User: Here are a target, the Clan AA aspartic protease from Thermoprotei, and an 89-residue minibinder.

Target: MGLRIPVKLVKGDRRVQVNALLNTGFEASKPLVSIPIGVAEALKLRPTRPLTFEGPGLTMGAAYHAGEVVVEVSQQGSTRRVSAEAIITVGEDEVALSDKCIEQLGIVIDLKGRRWWLT

Starting design: SYTPLERHAYFLIRVAQGLKKDTITEEQVRGLLEQALAEFRAMEGDEEAIREGRETVRFFREVVEMIARQYGVPERIQQLVAEFVRAVL

The two are predicted to dock like this:
């Protein structure tokens, strides 16, 4: 059911293109991007302090803080970028953008039409 | 390049990932934990890295316990984790 969009994740001179889940239920006070270990390794992110978070169905998830990355989204000649905190998730398969990350990128979501665009 | 503390953390994340996804064998767990222990021992002389490495192991233990409760983990693997935790803490 979730909407996925193409993004580039950038760390220094490394970049990876992925389809990222727009996770409006992923609420944080700042832009976050959750990153599975394979993508984190490709970007050479540096895992630091661990953290836990509440996952789906009242499960507890685990992750590691991993510094910041730039999230880049392009559509029809427009490109937007936001600096977001990266967290390396345990056992998750997808990159996901937090609500604040979606907001700062200026992404509008049409759930009924299953569409998105940049403002 | 990665530091011993960073490599140590990645080895542990790979174990936890494999246990949650049920994609890792006992032998793979043993190998990754041996590598994590070797990286921890490579921190000798760096008191801040050692302190952080132990914290990472305490968190790893909690994560494995959580995975075991929610998804199950074979007893042999739980024993390997316990041996590793004992060697660090």
């Amino acid at each position: 059911m979730g909407l996925r969009i193409p993004v580039k994740l950038v760390k220094g001179d490394r970049r990876v293109q992925v389809n990222a889940l727009l996770n409006t239920g992923f609420e944080a006070s700042k832009p976050l991007v959750s990153i599975p270990i394979g993508v984190a390794e490709a970007l050479k992110l540096r895992p630091t302090r661990p953290l836990t978070f509440e996952g789906p169905g009242l499960t507890m998830g685990a992750a590691y803080h991993a510094g910041e990355v730039v999230v880049e989204v392009s559509q029809q000649g427009s490109t937007r970028r936001v600096s977001a905190e990266a967290i390396i998730t345990v056992g998750e398969d997808e990159v996901a953008l937090s609500d604040k990350c979606i907001e700062q990128l200026g992404i509008v979501i049409d759930l009924k039409g299953r569409r998105w665009w940049l403002t | 390049s990665y530091t011993p503390l960073e490599r140590h953390a990645y080895f542990l994340i790979r174990v936890a990932q494999g246990l949650k996804k049920d994609t890792i064998t006992e032998e793979q767990v043993r190998g990754l934990l041996e590598q994590a222990l070797a990286e921890f021992r490579a921190m000798e002389g760096d008191e801040e890295a050692i302190r952080e490495g132990r914290e990472t192991v305490r968190f790893f233990r909690e994560v494995v316990e959580m995975i075991a409760r929610q998804y199950g983990v074979p007893e042999r693997i739980q024993q390997l984790v316990a041996e590793f935790v004992r060697a660090v803490l």

How does the design sit on the target?

Model: All structures and binding effects discussed here are predictions, and none is measured. The binder uses mainly its first and third helices. On helix 1, E6 forms a salt bridge with target R46, while A9, Y10, I13 and R14 cover a patch that includes target I37, P47, Y64 and I88. Farther along, Q17, K20 and K21 meet the target's V90 to D93, where a strand runs into a loop.

On helix 3, F59 lies against target P50, L51, T52, A62 and Y64, and binder T56, V63, M66 and Q70 follow the target from Y64 back to T59. Near the binder's N-terminus, Y2 hydrogen-bonds to the backbone of target L45.

User: What does F59R do in the opening round?

Model: Computed binding goes down sharply. Of the target residues around the phenylalanine, arginine keeps only P50. A flexible, charged side chain is probably a poor replacement for a flat ring on this largely nonpolar surface. The start remains the working design.

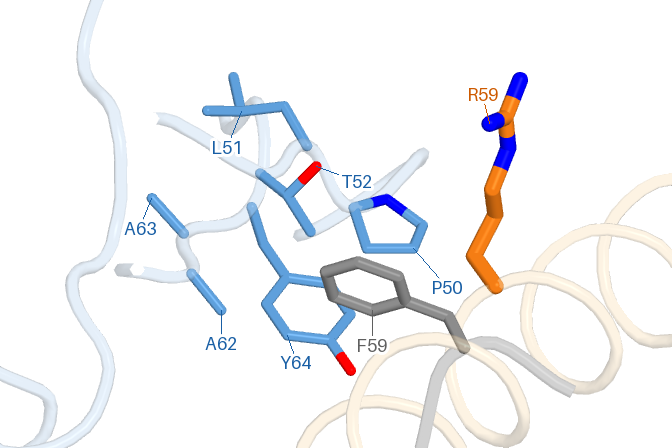
F59R is shown with the old side chain in gray, the new one in orange, and target P50, L51, T52, A62 and Y64 in blue. Throughout, dashed lines are the polar contacts of just the one model drawn; the text goes by what most predictions agree on, which may be fewer bonds.

User: What about E6S?

Model: It ranks about the same, so E6 stays. Serine gives up the salt bridge and only grazes target R46 and P47. That suggests the charge pair adds little, although new contacts from binder Y10 and I13 could be compensating.

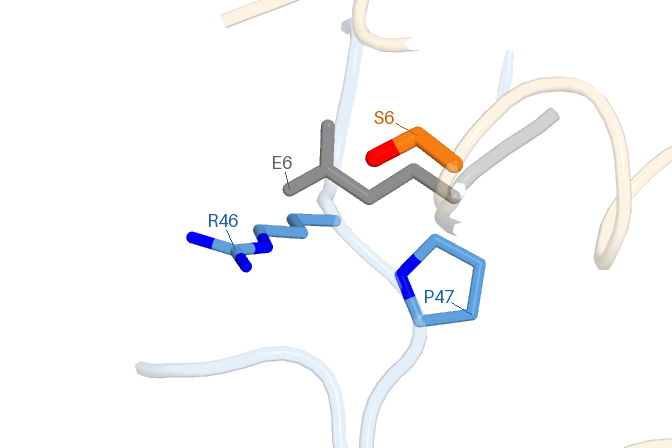
E6S is shown beside target R46 and P47.

User: How does E52R fare?

Model: It ranks better and joins the working design. The glutamate, on helix 3, has no lasting contact with the target, and arginine just brushes target T48 and R49. Binder Y10 also gains packing against target L45. These small changes do not clearly explain the gain.

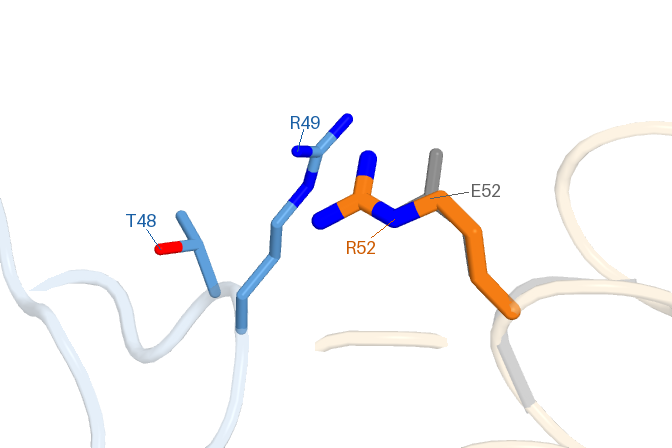
E52R appears with target T48 and R49.

User: And I13V on top of that?

Model: It scores far below the working design and is dropped. Valine still touches target I37 and Y64 from helix 1, while binder Y10 loses its packing against target L45. Valine is one carbon smaller than isoleucine, so it may fill the space between the same partners less snugly.

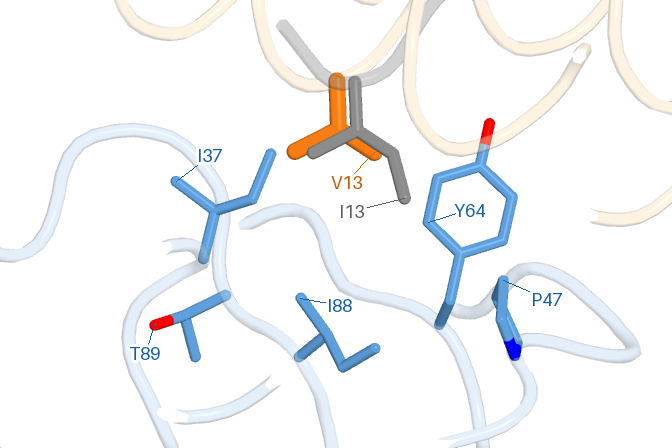
I13V is drawn among target I37, P47, Y64, I88 and T89.

User: What happens with E6D?

Model: Computed binding is essentially unchanged, and E6 is kept. The shorter aspartate still makes the salt bridge to target R46. Elsewhere, binder Y2 loses its hydrogen bond to the target backbone and Q70 gains one. With serine also tolerated, position 6 looks permissive.

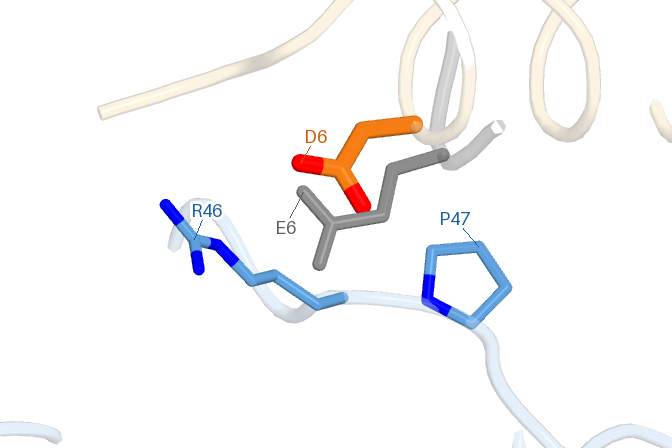
E6D is shown next to target R46 and P47.

User: How does the calculation treat Q17M?

Model: It strongly disfavors it, so Q17 stays. Glutamine rests against target I37 and G91 and hydrogen-bonds to the G91 backbone, whereas methionine holds no stable contact. Binder K20 also loses its hydrogen bond to target V90, and K21 its packing against target G91. A polar group at position 17 may help seat this end of helix 1.

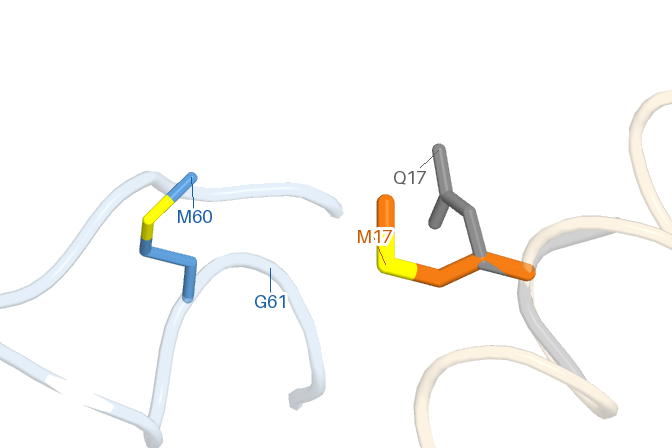
Q17M is shown near target M60 and G61, with the earlier binder superimposed on the variant's pose.

User: What does Y10L give?

Model: Computed binding goes up, and the working design becomes Y10L/E52R. Tyrosine touches target I37, E41, L45, P47 and I88 and hydrogen-bonds to the L45 backbone, while leucine touches only P47. The contacts therefore do not account for the gain. Leucine may suit the helix better or fit with less strain.

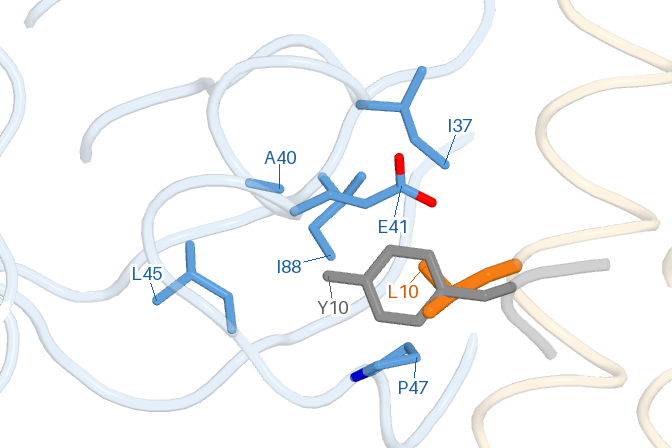
Y10L is drawn with target I37, A40, E41, L45, P47 and I88.

User: Where does R52M rank?

Model: About level with the working design, which keeps R52. Methionine loses arginine's glancing contact with target T48 and makes no steady one of its own. Neither that contact nor the positive charge seems to be needed.

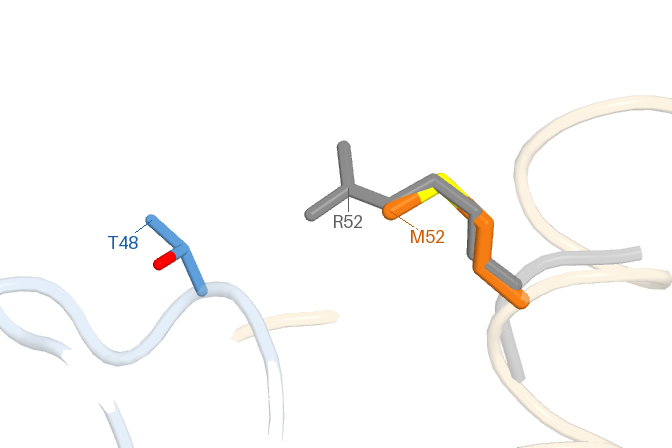
R52M appears beside target T48.

User: What is the result of Q17D?

Model: The calculation favors it, making the working design Y10L/Q17D/E52R. Aspartate keeps a hydrogen bond to the backbone of target G91 and touches target I37, which glutamine no longer does in the Y10L background. Binder K21 also gains packing and a backbone hydrogen bond with target E92. Taken with the methionine result, this suggests that a short hydrogen-bond acceptor lets the helix settle against the target loop.

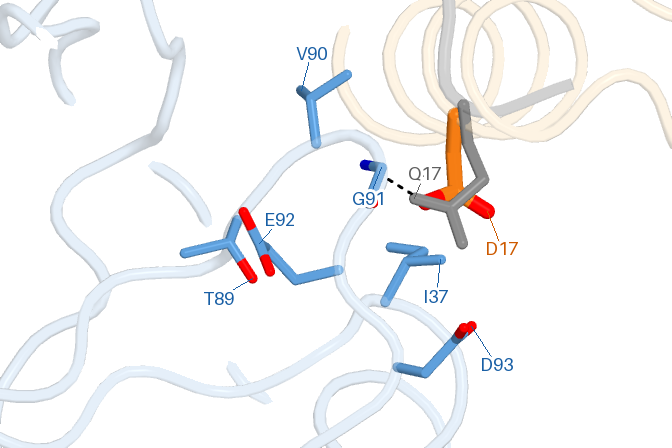
Q17D is shown with target I37 and the stretch from T89 to D93.

User: And Y2H?

Model: It scores about the same, and Y2 remains. Like tyrosine, histidine lies against target K44 and R46 and hydrogen-bonds to the backbone of target L45. Either polar ring appears able to serve in this binder loop.

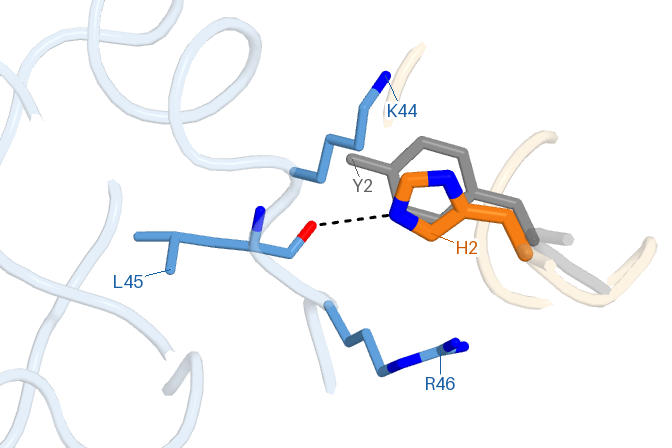
Y2H is drawn alongside target K44, L45 and R46.

User: How does K21R compare?

Model: Computed binding holds steady, so K21 stays. Lysine touches target G91 and E92, hydrogen-bonds to the E92 backbone and forms a salt bridge with target D93. Arginine keeps only the G91 contact. Those particular bonds seem dispensable, perhaps because a flexible, positive side chain still suits the acidic loop.

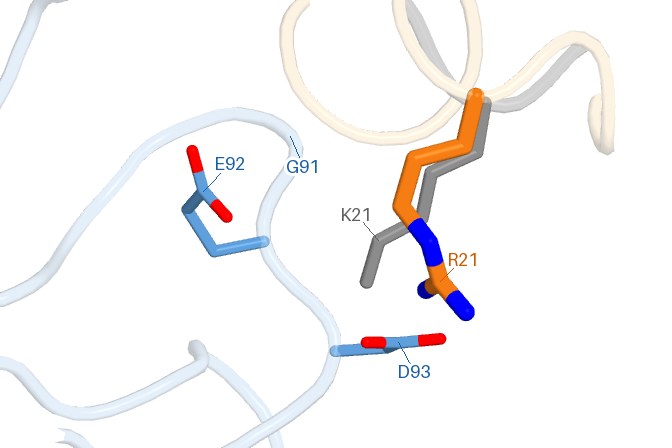
K21R is shown by target G91, E92 and D93.

User: What does the substitution S1D do?

Model: It leaves the ranking about where it is and is not carried forward. Both residues hydrogen-bond to target R46 through their own backbone, which probably explains why the side chain makes little difference at the binder's N-terminus.

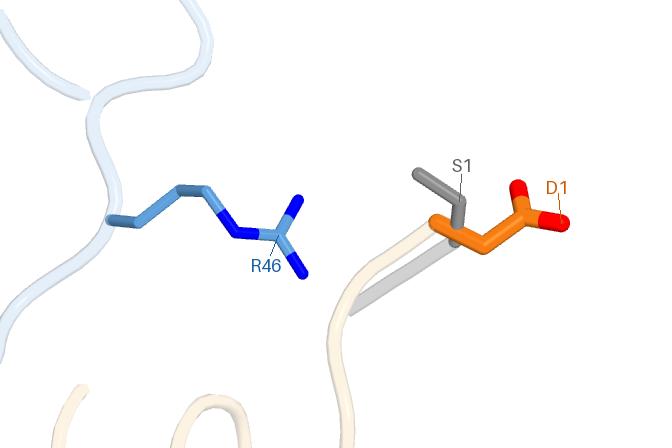
S1D appears next to target R46.

User: What about K21Y?

Model: It ranks far worse, and lysine is retained. Tyrosine still touches target G91 and E92, but its hydrogen bond goes to the backbone of G91 in place of E92, and the salt bridge to target D93 is gone. Binder D17 loses target I37 while L10 gains it, hinting at a shifted helix. Arginine loses the salt bridge without penalty, so the likelier cause is the rigid ring or the absence of positive charge.

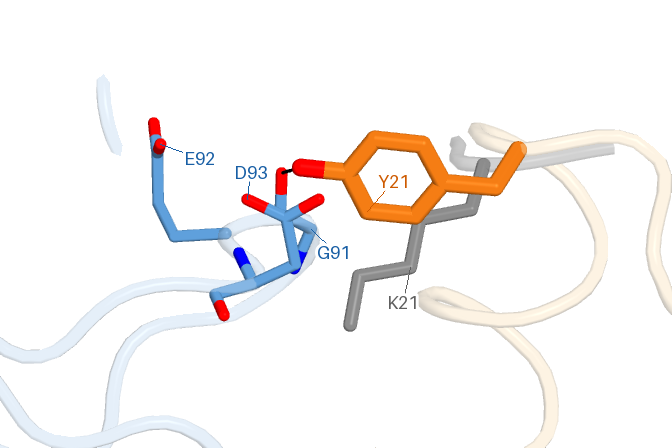
K21Y is drawn with target G91, E92 and D93.

User: How does a round with R52D turn out?

Model: It scores on a par with the working design, which keeps R52. Aspartate lacks even arginine's light touch on target T48. Since an acidic residue is tolerated here, simple charge reversal is a doubtful explanation for the earlier gain from E52R.

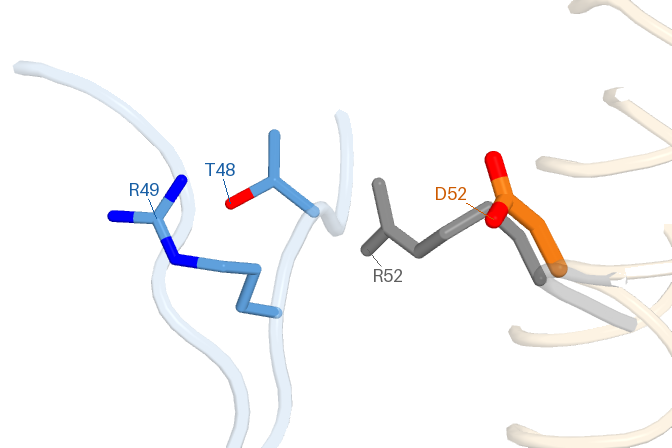
R52D is shown near target T48 and R49.

User: And Y71Q?

Model: The calculation has no clear preference, so Y71 stays. Neither side chain keeps in contact with the target from this position on helix 3. Neighboring Q70 loses its packing against target T59 at no evident cost.

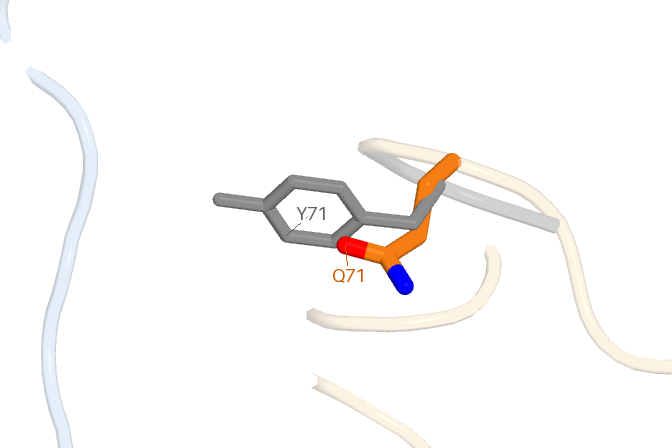
Y71Q is shown with no target residue close enough to draw.

User: What happens with L10G?

Model: Computed binding goes down steeply, and L10 is kept. Leucine rests against target P47, which glycine hardly reaches, and binder E6 loses its contact with that proline too. Glycine removes the nonpolar side chain and tends to destabilize helices, and either effect could contribute.

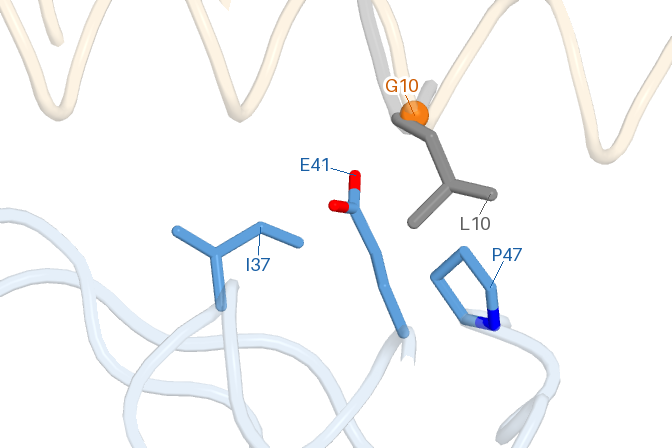
L10G appears with target I37, E41 and P47.

User: How does F59V fare?

Model: It scores below the working design, so F59 stays. Valine keeps target P50 but loses L51, T52, A62 and Y64, as arginine does. Being nonpolar is apparently not enough here, and the position seems to need the reach and breadth of the ring.

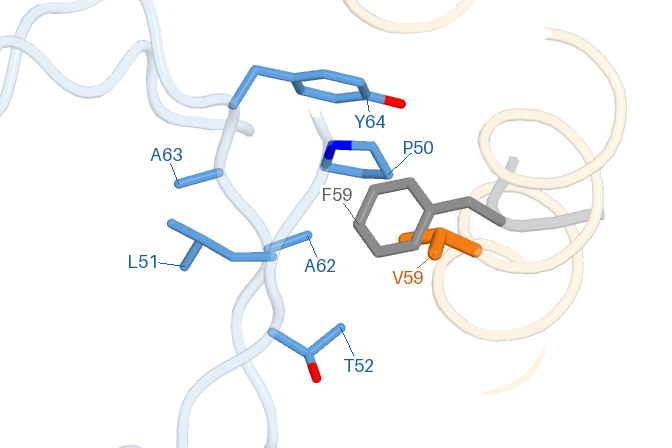
F59V is drawn among target P50, L51, T52, A62 and Y64.

User: Which design ranks best overall?

Model: Y10L/Q17D/E52R, which ranks far better than the start and has a confidently predicted interface.

Its sequence is: SYTPLERHALFLIRVADGLKKDTITEEQVRGLLEQALAEFRAMEGDEEAIRRGRETVRFFREVVEMIARQYGVPERIQQLVAEFVRAVL

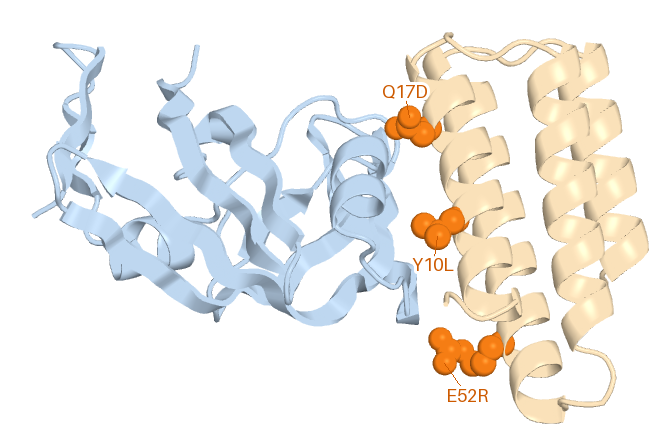
The whole final complex is shown with the target in pale blue, the binder in pale orange, and the Y10L/Q17D/E52R side chains as orange spheres.

User: What does this target want from a binder?

Model: The predictions favor well-fitted nonpolar side chains at two patches and polar ones at the adjoining loop. Binder position 59 does best with phenylalanine spread across target P50, L51, T52, A62 and Y64. On helix 1, isoleucine at 13 covers target I37, Y64 and I88, and leucine at 10 meets target P47, outranking a tyrosine that touches more of the target.

At the target's G91 to D93 loop, the predictions favor a short hydrogen-bond acceptor, aspartate, at binder position 17 and a flexible, positive lysine or arginine at 21. Binder positions 1, 2, 6 and 71 tolerate the substitutions tried. At binder position 52, arginine ranks above glutamate, but methionine and aspartate do about as well as arginine, so no single chemistry stands out.

The binder changes to avoid, by these predictions, are shrinking the nonpolar side chains (L10G, I13V, F59V), replacing the ring at 59 with arginine, and presenting methionine at 17 or tyrosine at 21 to the target's acidic loop.